Client: The target is oxidized purine nucleoside triphosphate hydrolase from Catenulispora.

Target sequence: MLIATSALLRRTGSDGRPEVLVGLKKTGFGAGLVNCPGGKLEPGESPEEAVVREFMEETGMTLAAGDLTPAAELVFRFPDVPEWEDLRLHYFTATRFAGEPQESEEFAAGWLAEAELPYERMWDDSRLWLPPVLAGEHVVMDVTYAGRSKVASYTRQPSPAG

Starting minibinder: MSKKERALEEVREELEREAKEMIKLLGWARRQGYSKESARKFFVEFVRMKAREYLDDEELIEEVVEEIVEMFADELEEELESAQ

Structure prediction before any mutation:
Amino acid sequence: MLIATSALLRRTGSDGRPEVLVGLKKTGFGAGLVNCPGGKLEPGESPEEAVVREFMEETGMTLAAGDLTPAAELVFRFPDVPEWEDLRLHYFTATRFAGEPQESEEFAAGWLAEAELPYERMWDDSRLWLPPVLAGEHVVMDVTYAGRSKVASYTRQPSPAG
Amino acid sequence: MSKKERALEEVREELEREAKEMIKLLGWARRQGYSKESARKFFVEFVRMKAREYLDDEELIEEVVEEIVEMFADELEEELESAQ
Repeated sequence: MLIATSALLRRTGSDGRPEVLVGLKKTGFGAGLVNCPGGKLEPGESPEEAVVREFMEETGMTLAAGDLTPAAELVFRFPDVPEWEDLRLHYFTATRFAGEPQESEEFAAGWLAEAELPYERMWDDSRLWLPPVLAGEHVVMDVTYAGRSKVASYTRQPSPAG
Repeated sequence: MSKKERALEEVREELEREAKEMIKLLGWARRQGYSKESARKFFVEFVRMKAREYLDDEELIEEVVEEIVEMFADELEEELESAQ
């Protein structure tokens, strides 16, 4: 099972609407979809350390591990796609960060109003767990895909205490 | 039209929808500072990637990619120019 991490940066836009940092994934797993910056853990990294590194690499932005709030723990299974490994995703939110997004080889990031999130161009699971995360919930979910693009089933688990 | 011809036509129609939606996303990316050259290159790679989801024959894949890219060339350029 691969272990990956990602973070959703949140701010208030100039028009007063809540905004999130997303981008177009240019290469690799999920290329062509809108997603948050992130990636696989390196040996010996914590999920927080990995997302901090991935944000710098993909966007040039600086996060501090201590400013990350755990928001979701997701497990993805792809039984119909034998070349894809199952994936555990550690997902964070943050409202403190530095810098502006810079184009990279892997990702084209920008700020988007929360209400304008293009769920149809995101992984199909996003519609299941991202709205409760935006509402301040912590989500633990197991997701099983049919083929490469559609959720076949999911189970939301209790979040761990403390 | 044979069953195979109908299936391929459905793939083409889906790729056309996907291409049109990606042009909108590339317009958004352009407004965020993404270069026109990167957007053009990515559009071609995106169409190829999506065609591979439906097709296994590399020669047919490249033929379909060329068709779709050519079909949307003007629309893509208009979107990338207007986002300036």

Consultant: All structures and binding outcomes here are predictions from modelled complexes, not measurements.

Client: True or false: K20P with E45Q changes the starting design's binding very little.

Consultant: False; predicted binding improves, and both substitutions carry forward. Neither binder position, in helices 1 and 2 respectively, holds a steady target contact before or after, so the contacts don't explain the gain.

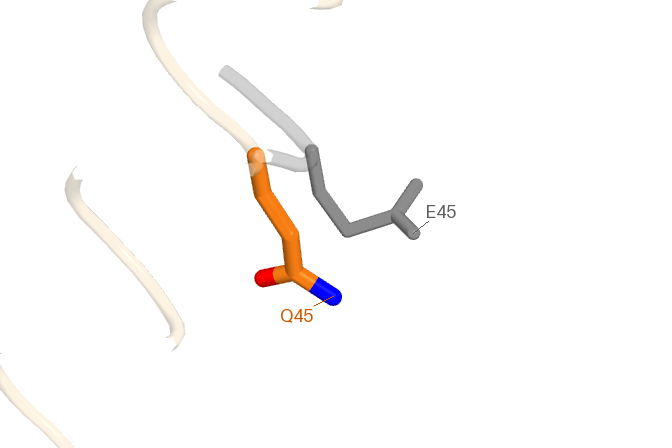
E45Q, with the old side chain gray and the new orange; target residues, otherwise blue, are too distant to appear. Throughout, dashed lines are the polar contacts of just the one model drawn; the text counts only contacts that most of the models share.

Client: What happens to binding if I introduce E53D?

Consultant: Predicted binding decreases, so Glu53 stays. The shorter Asp53 in helix 2 gains a hydrogen bond to target Ser149, but contacts shift elsewhere, and lost packing against target Val22, Lys26 and Ala31 may outweigh the gains.

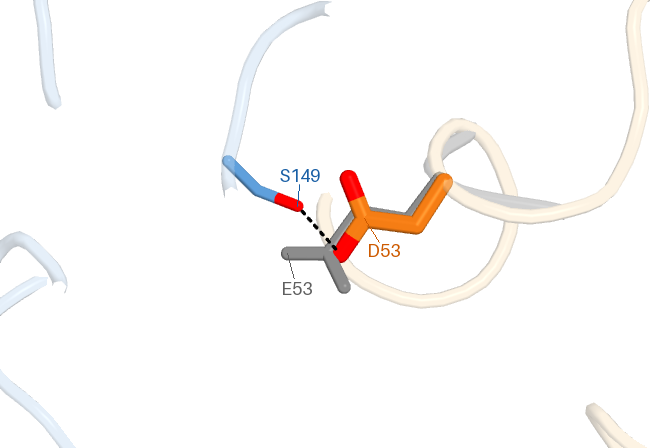
E53D beside target Ser149, with the old binder laid onto the new pose.

Client: How does the F42Y, Q45E and L80M variant fare against the best design so far?

Consultant: It is predicted to fare worse and is dropped. No reliable pose emerges. Of the replaced residues, only Phe42 in helix 2 touches the target, at Leu24, Lys26 and Gly32, making its replacement the likeliest cause.

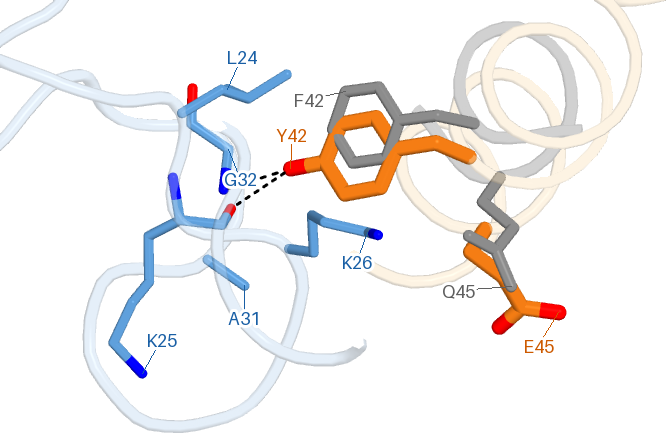
F42Y and Q45E, with target Leu24, Lys26, Ala31 and Gly32.

Client: True or false: combining K41E, F46H and E53D changes binding very little.

Consultant: False; predicted binding improves greatly, and all three carry forward. In helix 2, Phe46 only grazes target Arg121, whereas His46 packs against target Gly32 and hydrogen-bonds to its backbone. Glu41 brushes target Lys26, and Asp53 bonds to target Ser149. Since E53D alone is unfavorable, the combination seems to matter.

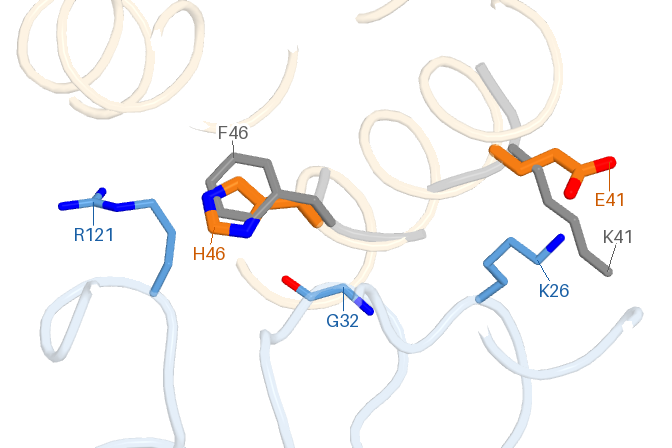
F46H and K41E near target Lys26, Gly32 and Arg121, with the old binder laid onto the new pose.

Client: I'm planning H46N. What happens?

Consultant: Predicted binding decreases sharply, so His46 stays. Asn46 keeps both contacts with target Gly32, so that hydrogen bond is not sufficient. Packing against target Val22 and Val34 is lost elsewhere, suggesting that histidine's ring helps seat the binder.

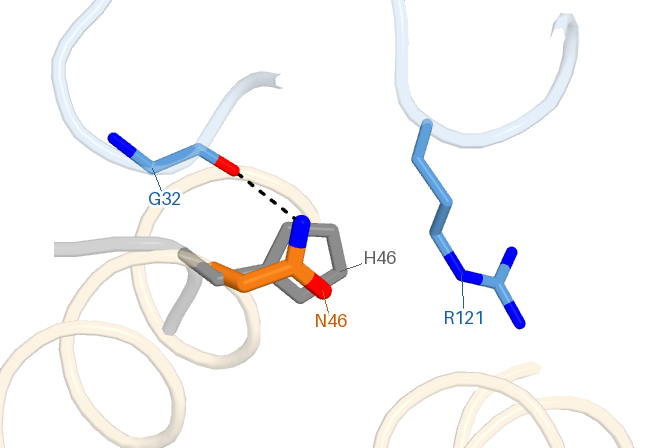
H46N, with target Gly32 and Arg121.

Client: How does H46L fare?

Consultant: Far worse in the predictions, and it is discarded. The binder has no dependable placement. Leucine's side chain cannot hydrogen-bond to the backbone of target Gly32, which may contribute.

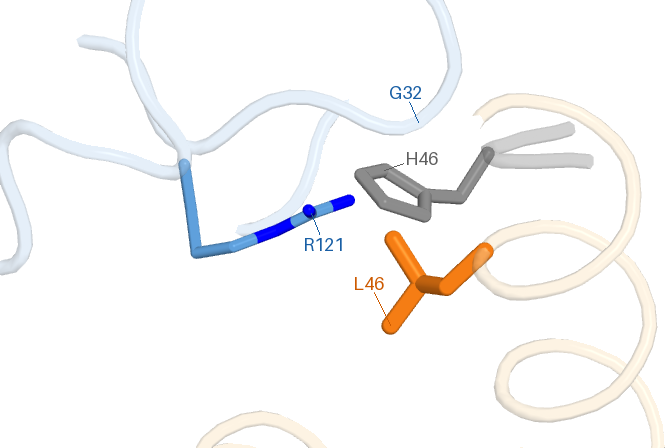
H46L beside target Gly32 and Arg121.

Client: True or false: E18Q with H46Y makes little difference.

Consultant: False; modelled binding deteriorates greatly, and neither is kept. Tyr46 rests against target Gly32 and Arg121 but loses the backbone hydrogen bond, perhaps through its bulk. In helix 1, Gln18 trades a salt bridge with target Arg121 for hydrogen bonds to it and neighboring Glu120. Either change could be responsible.

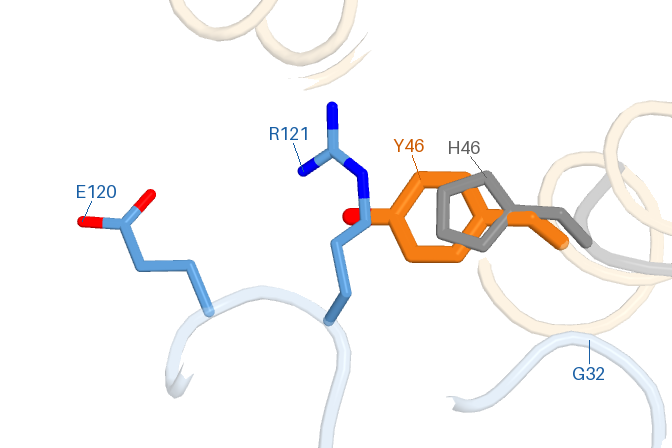
H46Y, with target Gly32, Glu120 and Arg121.

Client: What happens if I introduce F42I and R52L?

Consultant: Predicted binding falls steeply, with no trustworthy pose, so both are dropped. Phe42 lies against target Leu24, Gly32 and Leu33, and Arg52 against target Arg148. Branched isoleucine may fit less well than a flat ring, though its effect isn't isolated.

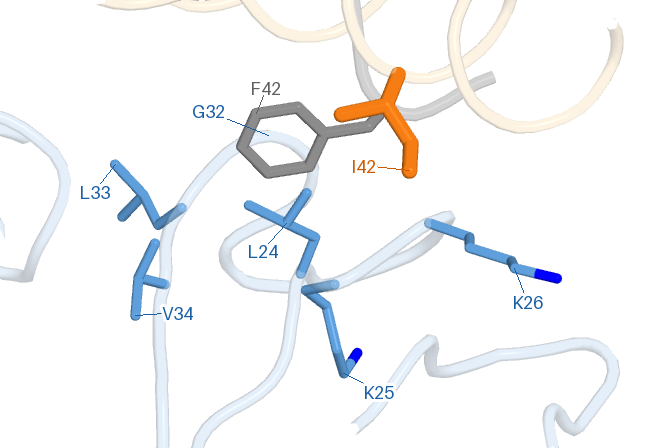
F42I, with target Leu24, Gly32 and Leu33.

Client: How does S38T compare with the best design so far?

Consultant: It is predicted to fare better and carries forward. Ser38 in helix 2 hydrogen-bonds to target Lys26 and Glu103. Thr38 keeps only the Glu103 bond but also packs against that residue, so its extra methyl group plausibly improves the fit.

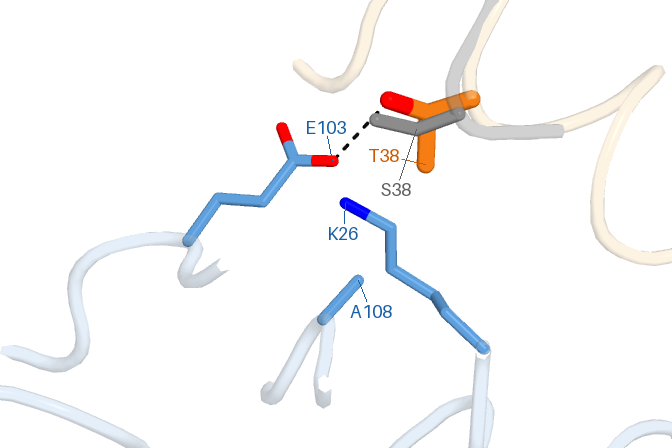
S38T, with target Lys26, Glu103 and Ala108.

Client: True or false: E18D, Y34F and E41K together change little.

Consultant: False; predicted binding deteriorates greatly, and none is kept. In the binder's loop, Phe34 lacks tyrosine's hydroxyl and loses the hydrogen bond to the backbone of target Ala109. Asp18 keeps the salt bridge but sits near the like charge of target Glu120, while Lys41 loses the light touch on target Lys26. Each may contribute.

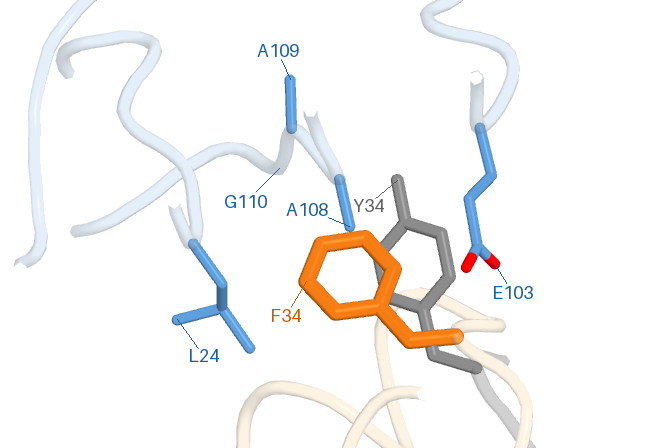
Y34F, with target Leu24, Glu103, Ala108 and Ala109.

Client: Suppose I introduce D53E. What happens?

Consultant: Predicted binding decreases sharply, so Asp53 stays. Glu53 still bonds to target Ser149, but packing against target Arg121 and Ala31 is lost elsewhere. Glutamate is favored in the earlier design, so the preferred length apparently depends on the surrounding binder residues.

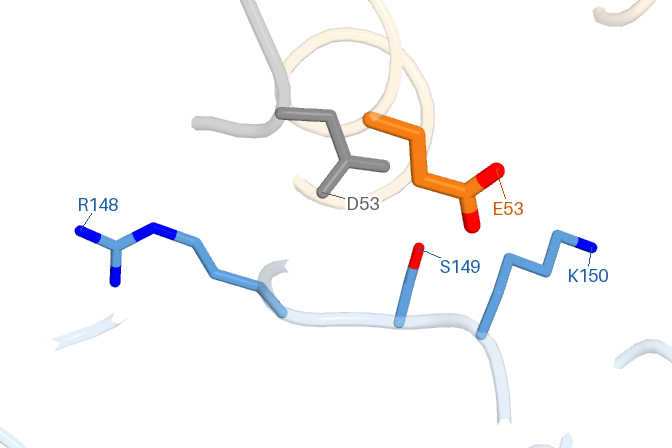
D53E, with target Arg148, Ser149 and Lys150.

Client: How does E41L fare?

Consultant: About equally in the predictions, so Glu41 remains. Leu41 packs against target Lys26, which glutamate only brushes. That packing may offset a lost charge attraction.

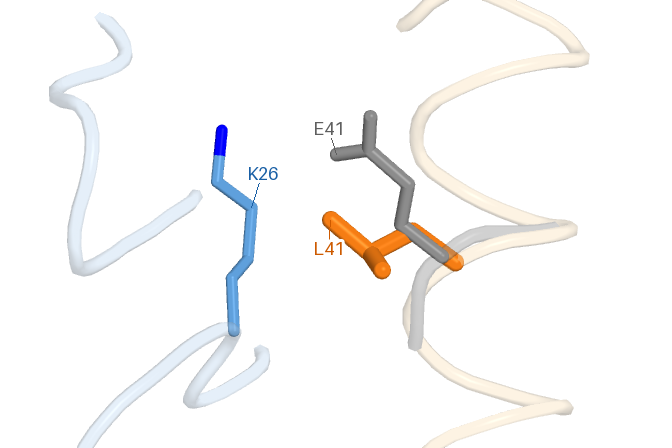
E41L beside target Lys26.

Client: True or false: Y34M with F42Y changes binding very little.

Consultant: False; predicted binding deteriorates greatly, without a reliable pose, and both are discarded. Methionine cannot reproduce Tyr34's hydrogen bond to target Ala109, and Tyr42 adds a hydroxyl at a largely nonpolar patch. Both variants containing F42Y lose, but neither isolates it.

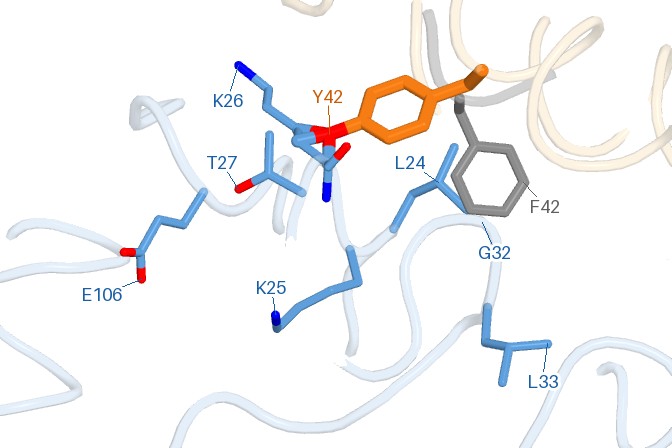
F42Y, with target Leu24, Lys26, Gly32 and Leu33.

Client: What happens with E18K and Y34G?

Consultant: Expected binding drops steeply, no clear placement emerges, and neither is kept. Lys18 puts a positive charge where glutamate pairs with target Arg121. Gly34 removes the side chain touching target Glu103, Ala108 and Ala109, and may loosen the loop.

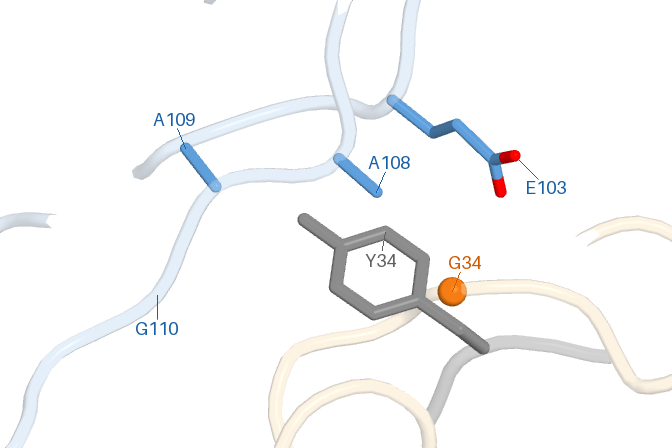
Y34G, with target Glu103, Ala108, Ala109 and Gly110.

Client: How does the M22V, E41L and F42H variant fare?

Consultant: Far worse by prediction, and it is dropped. Val22 in helix 1 packs against target Arg121, which methionine only grazes, and Leu41 against target Lys26. His42 keeps phenylalanine's partners and adds a hydrogen bond to the backbone of target Leu33. These contacts don't explain the loss, but E41L alone is neutral, pointing toward the other two.

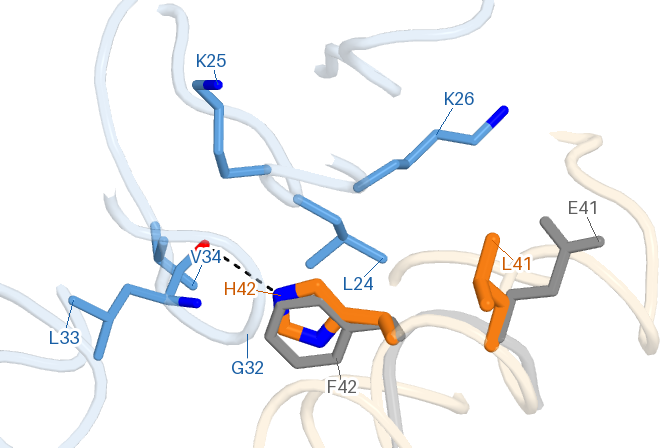
F42H and E41L, with target Leu24, Lys26, Gly32 and Leu33.

Client: True or false: Q32N makes little difference.

Consultant: False; modelled binding deteriorates greatly, so binder Gln32 stays in helix 1. The shorter asparagine exchanges packing against target Gly110 for a hydrogen bond to the backbone of target Trp111. The binder may shift to make it, since the salt bridge to target Arg121 and a bond to target Lys26 disappear.

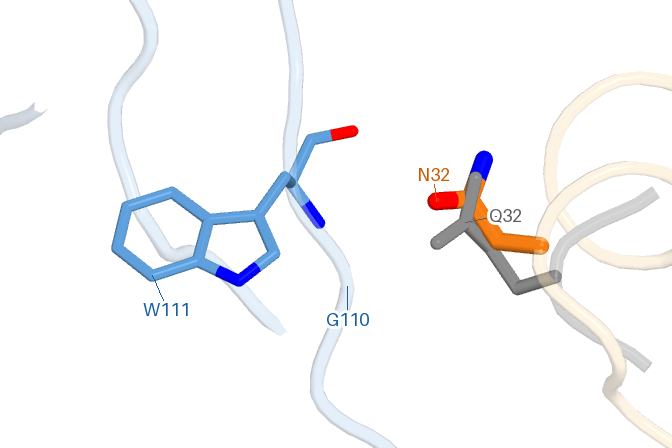
Q32N, with target Gly110 and Trp111.

Client: I'm planning Y34N. What happens?

Consultant: Predicted binding increases, and Asn34 carries forward. It keeps tyrosine's packing against target Ala108 and hydrogen bond to the backbone of target Ala109, suggesting the ring is dispensable. Binder Leu26 and Ala29 now meet target Leu24 in place of binder Leu25, perhaps because the smaller residue lets helix 1 settle differently.

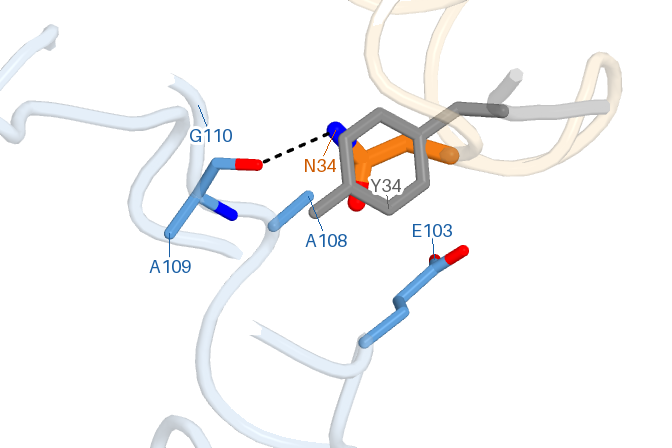
Y34N, with target Glu103, Ala108, Ala109 and Gly110.

Client: Which design is best overall?

Consultant: The one carrying K20P, Y34N, S38T, K41E, E45Q, F46H and E53D. It is predicted to bind far better than the start, with a confidently modelled interface.

Final sequence: MSKKERALEEVREELEREAPEMIKLLGWARRQGNSKETAREFFVQHVRMKARDYLDDEELIEEVVEEIVEMFADELEEELESAQ

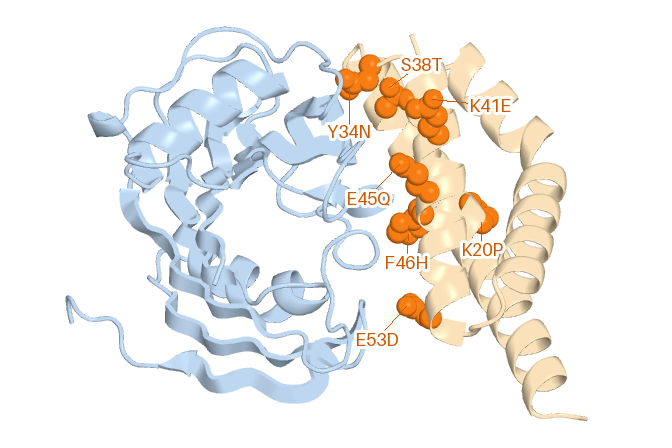
The final complex, with the target pale blue, the binder pale orange and side chains differing from the start as orange spheres.

Client: What does this target want from a binder?

Consultant: The predictions favor well-sized polar side chains that reach its backbone: binder His46 at target Gly32, and binder Asn34 at target Ala109. They also favor binder Thr38 at target Glu103, Gln32 at target Gly110 and, in this setting, Asp53 at target Ser149.

Aromatic packing comes from binder Phe42, against target Leu24, Gly32 and Leu33, and from the unvaried Trp28, against target Val22 and Leu112. Binder position 41 accepts glutamate or leucine.

The predictions argue against asparagine or leucine at binder position 46, shortening Gln32 and lengthening Asp53. Replacing Phe42 or Glu18 also looks unfavorable, though that evidence comes only from combined substitutions. A new hydrogen bond appears useful only when the rest of the interface still fits.